Researcher: The target is the SH2 domain of tyrosine-protein kinase abl-1 from Caenorhabditis elegans: WYHGKISRSDSEAILGSGITGSFLVRESETSIGQYTISVRHDGRVFHYRINVDNTEKMFITQEVKFRTLGELVHHHSVHADGLICLLMYPA

The starting minibinder is: VANSANLSSREKRDIVRDLKRAVYRILREERDFEDAASAVAVRATLAYAKGGSFMAPSRRRLMRKVADARTLAELRRDIRRALRRL

Modelled complex:
């Protein structure tokens, strides 16, 4: 599910043949060290910035934070928690 | 997702007010399109988690605008219009 540095448009093309819950994680081309989740839901692709706090913990919402991308993706595979849907199908 | 049958009129107004305040702040303060779009999407789904079926039309409308927007200017314009209808 990790695609490295791909554009928003490339992520939409990759997910264009997917179904609801198809997702990937990408690195921002414009913000070095920043990650984004791209997820397909009901024929549209939504993009979520993975926030990093001053202790280097990663999160979508302030209430639940993780030490790694893997832990964040795993959590959001079973809890939407601010996402439009679950991260179900790695692209 | 909360059952909207258990929400008082005050609770419904508070959910909408809090969503509007948060989203207007995002549109005013965020200077990066992807950051602003992401933040709006998160707020719309969190409002839906609180309001359930009461907030479902609002979430659908906001998320459609987030998905369709391609620039910060488009996002600001389209989301502000949607919020005025709340």

Modeller: All structures and binding outcomes here are computed predictions, not measurements.

Researcher: Should binder mutant A67S be considered a gain-of-binding variant?

Modeller: No, predicted binding falls sharply. Binder A67, in helix 3, rests against target R44 and F46, whereas the serine mutant has no reliable placement. A hydroxyl may be poorly accommodated beside that aromatic ring.

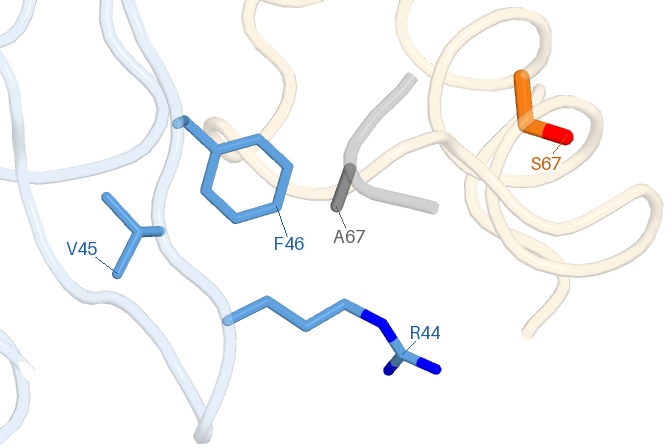
A67S overlaid on the starting pose near target R44, V45 and F46, with the old side chain gray, the new orange and target residues blue. Here and below, any dashes link polar atoms that lie close in one sampled model; the text follows the consensus of the predictions, so the two can differ.

Researcher: What's the binding verdict on E34Q?

Modeller: Unfavorable: much weaker predicted binding. Binder E34, in helix 2, forms salt bridges with target R8 and R26. With glutamine, similar in size but neutral, no convincing complex emerges, suggesting that the charge matters.

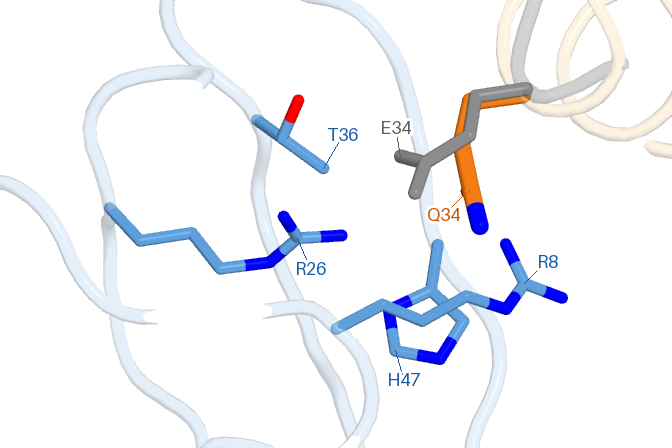
E34Q overlaid on the starting pose near target R8, R26, T36 and H47.

Researcher: What happens when the binder carries A67L?

Modeller: Binding is expected to deteriorate badly. Leucine leaves the binding mode uncertain despite being nonpolar, so the space beside target R44 and F46 may fit little more than alanine's methyl.

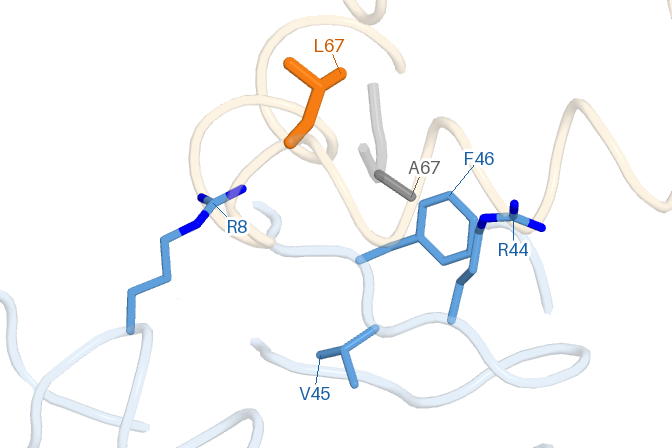
A67L overlaid on the starting pose near target R8, R44, V45 and F46.

Researcher: Tighter or looser after A67K?

Modeller: Far looser, as modelled, with no dependable pose. Lysine would bring bulk and positive charge toward target R44. Together with serine and leucine, it suggests this site needs something both small and nonpolar.

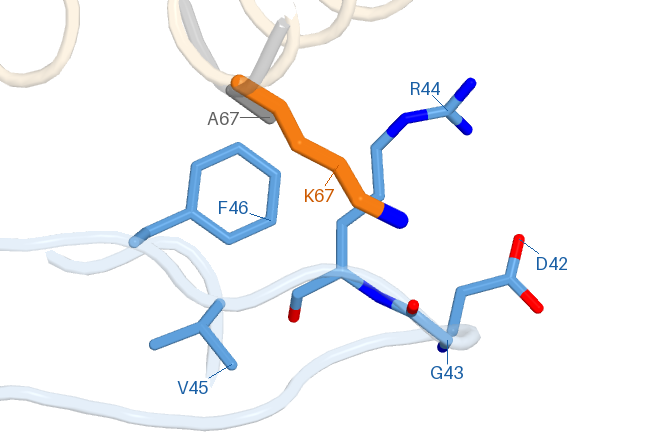
A67K overlaid on the starting pose near target D42, R44 and F46.

Researcher: Does L86V raise, lower or preserve binding?

Modeller: It raises predicted binding and becomes the current lead. Neither residue, at the binder's C-terminus, touches the target consistently. Elsewhere, binder T45 loses its hydrogen bond to the target G82 backbone and its packing against target I84. The contacts don't explain the gain.

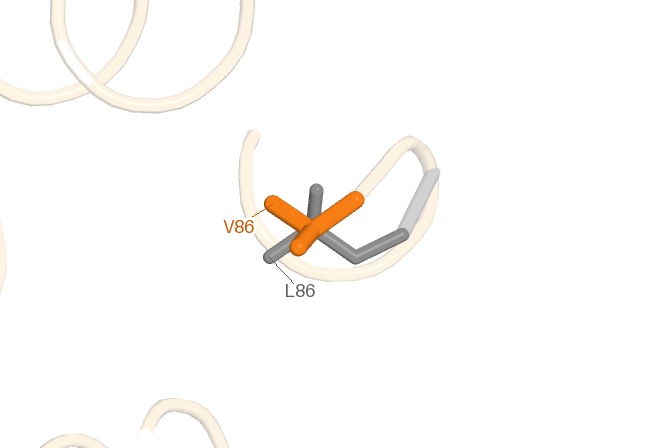
L86V, with no target residue close enough to draw.

Researcher: Does adding A41W gain binding?

Modeller: No, a large loss is predicted. Binder A41, in helix 2, lies against target Y48, and the tryptophan mutant cannot be placed with confidence. Its large ring probably overcrowds a close fit.

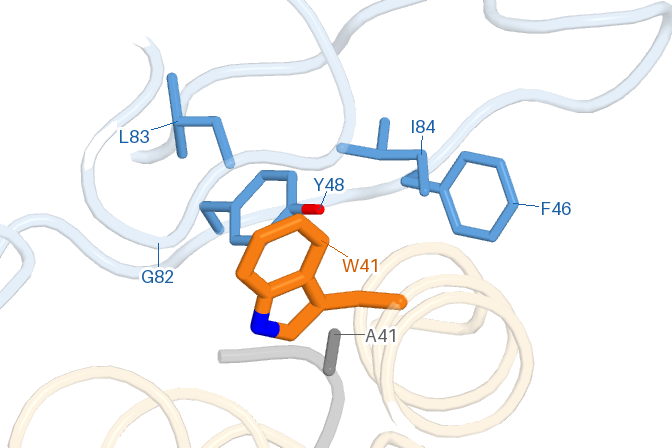
A41W overlaid on the lead's pose near target F46, Y48 and I84.

Researcher: What's the verdict on D35K?

Modeller: Unfavorable: far weaker computed binding. Binder D35, in helix 2, makes a salt bridge with target R49. Lysine yields no trustworthy arrangement, plausibly because attraction turns into repulsion.

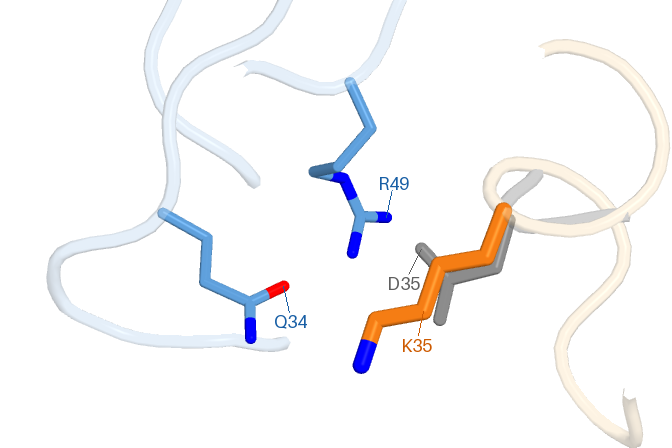
D35K overlaid on the lead's pose near target Q34 and R49.

Researcher: What happens to binding with D68N?

Modeller: It is predicted to stay level, so the lead keeps aspartate. Binder D68, in helix 3, forms a salt bridge with target R44, which asparagine only grazes. Binder E34 also loses its packing against target R8. The bridge to R44 appears dispensable.

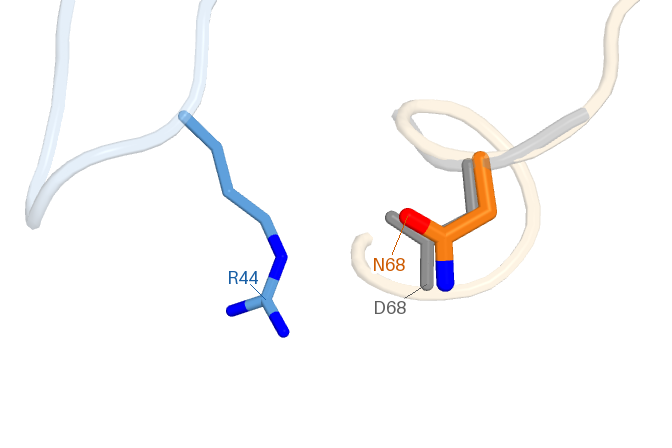
D68N beside target R44.

Researcher: Tighter or looser after D32R?

Modeller: Much looser, by prediction. In the current lead, binder loop residue D32 pairs with target R49, and arginine leaves the complex unresolved. As with D35K, a positive charge probably repels that target arginine.

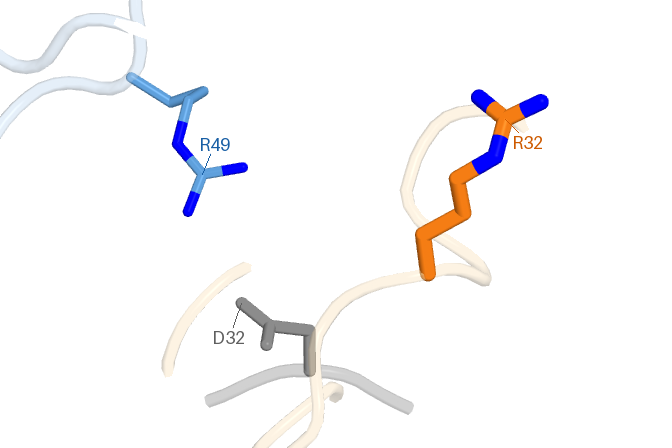
D32R overlaid on the lead's pose near target R49.

Researcher: Does T45M raise, lower or preserve binding?

Modeller: It lowers predicted binding greatly. Binder T45, in helix 2, touches target G82, while methionine also reaches L83 and I84 in the same target loop. Broader contact is no guarantee of improvement, and it leaves this loss unexplained.

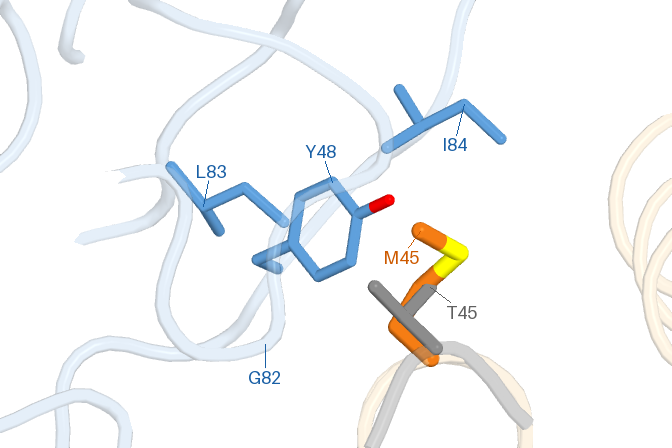
T45M near target Y48, G82, L83 and I84.

Researcher: Is L46Y a gain-of-binding variant?

Modeller: No, modelled binding drops steeply. In binder helix 2, both leucine and tyrosine meet target T61, but contacts shift elsewhere. Binder D35 and V42 gain interactions with target R49, and the binder's own Y48 meets target G82. Meanwhile, binder S38 loses its packing against target Y48 and its hydrogen bond to the target R49 backbone, and binder M63 leaves target I84. The larger ring may push the binder into a poorer fit.

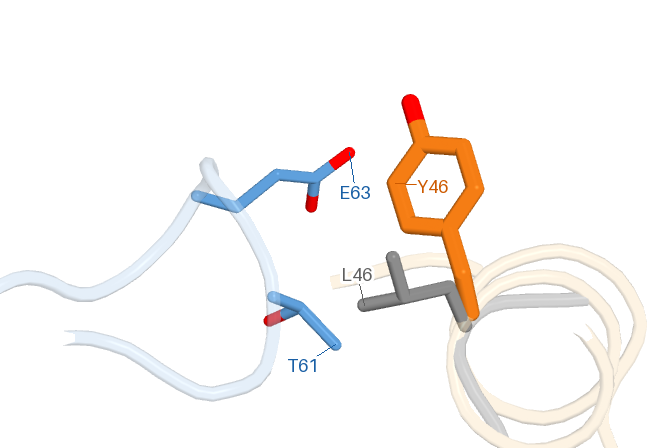
L46Y near target T61 and E63, with the old binder overlaid on the new pose.

Researcher: What's the verdict on R64K?

Modeller: Indifferent: no real predicted change, so the lead stands. Either side chain, in binder helix 3, lies against target R44. The swap leaves like charges close together, which may be why little changes.

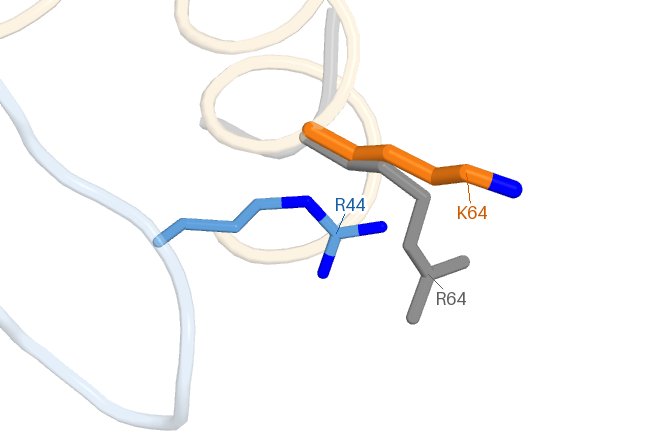
R64K beside target R44.

Researcher: What happens when the binder carries R59H?

Modeller: Binding is predicted to improve, making L86V/R59H the current lead. Binder R59, in helix 3, packs against target I84, which histidine only brushes, and binder E34 loses its packing against target R8. A shorter, mostly neutral residue might suit the nonpolar isoleucine better, but the contacts give no clear reason.

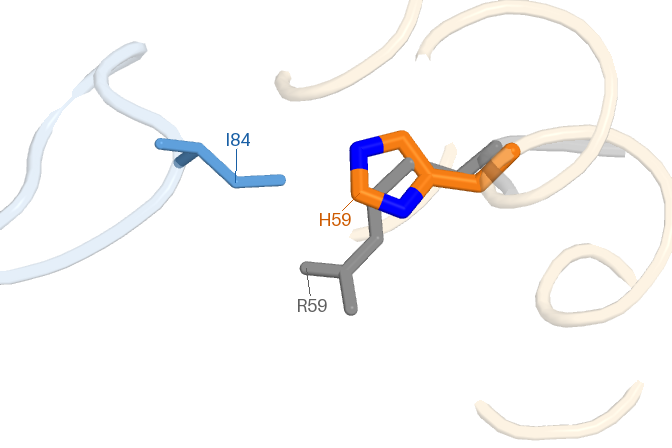
R59H beside target I84.

Researcher: Tighter or looser after S38Y?

Modeller: Far looser in the prediction. Binder S38, in helix 2, nestles against target Y48 and R49 and hydrogen-bonds to the latter's backbone. Tyrosine gives no credible bound structure, probably because it is too large to preserve that close approach.

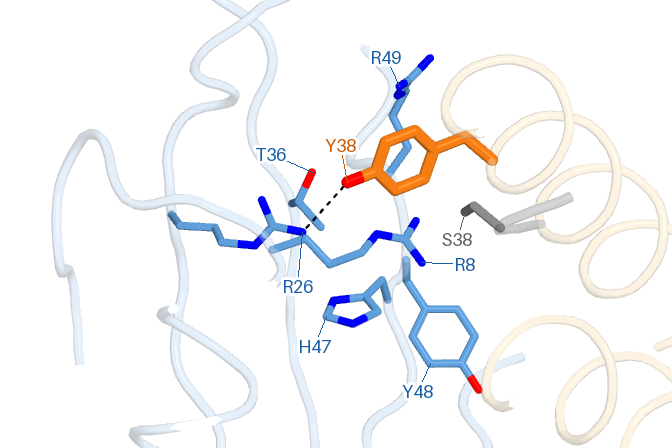
S38Y near target R8, R26, H47, Y48 and R49.

Researcher: Does T45N raise, lower or preserve binding?

Modeller: It raises predicted binding and joins the current lead. Where threonine touches only target G82, asparagine hydrogen-bonds to target Y48 and the G82 backbone, and packs against G82, L83 and I84. Binder H59 also settles against target I84. Since methionine reaches the same loop residues yet fares badly, the amide's hydrogen bonds are the likelier source of the gain.

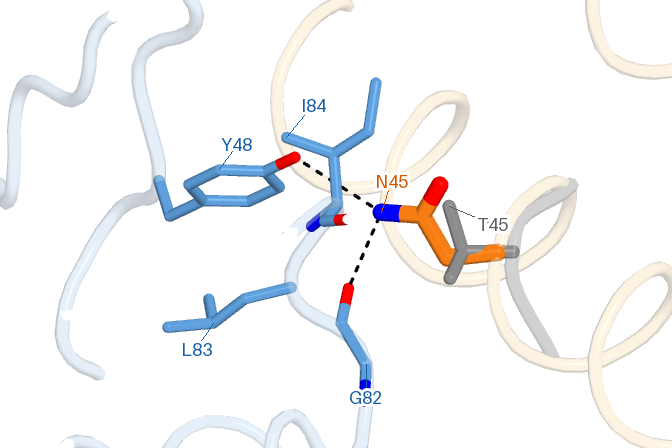
T45N near target Y48, G82, L83 and I84.

Researcher: Should D68Q count as a gain of binding?

Modeller: No, it is predicted to be neutral and isn't carried forward. Glutamine gives up the salt bridge to target R44 and finds no lasting contact, while binder H59 loses its packing against target I84. As with D68N, this bridge seems to contribute little.

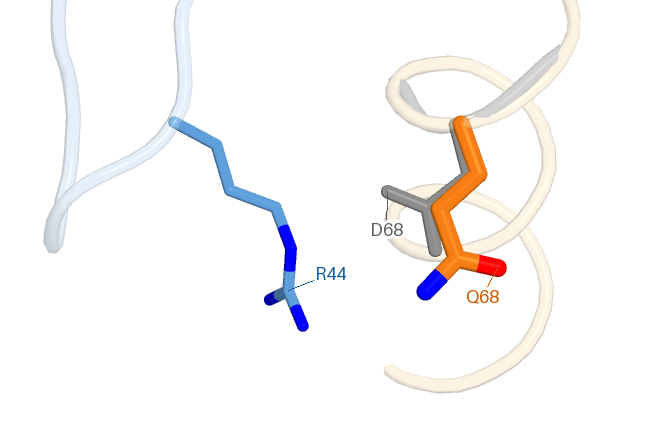
D68Q beside target R44.

Researcher: Which design is best overall?

Modeller: L86V/R59H/T45N, which has a confidently modelled interface and far better predicted binding than the start: VANSANLSSREKRDIVRDLKRAVYRILREERDFEDAASAVAVRANLAYAKGGSFMAPSHRRLMRKVADARTLAELRRDIRRALRRV

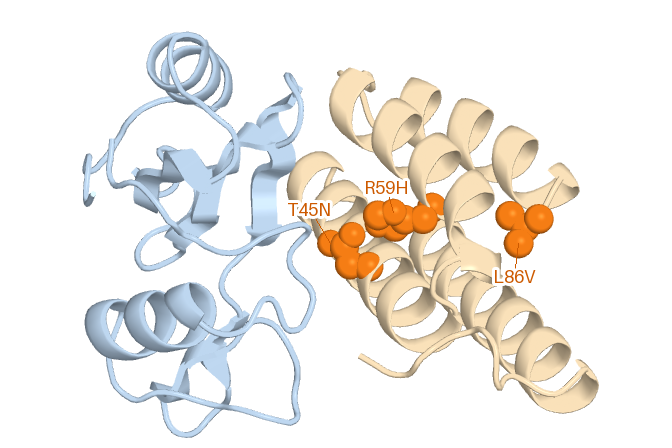
The final complex, with the target pale blue, the binder pale orange and the side chains changed by L86V/R59H/T45N as orange spheres.

Researcher: What does this target want from a binder?

Modeller: The predictions favor acidic residues facing a patch of target arginines: binder E34 toward R8, R26 and R49, and binder D32 and D35 toward R49. They favor small side chains where the helices approach closely, with binder S38 and A41 against target Y48, and binder A67 against target R44 and F46. At binder position 45, they prefer an asparagine that hydrogen-bonds to target Y48 and the G82 backbone.

Around these, the favored design keeps binder F33 against target R8, binder L46 against target T61, and binder M63 against target F46 and I84. Binder H59 and V86 are preferred for less clear reasons, while positions 64 and 68 tolerate the mild swaps tried.

On the binder, the predictions argue against neutralizing E34, reversing the charge of D32 or D35, putting large aromatic rings at 38, 41 or 46, placing methionine at 45, or making A67 larger or more polar.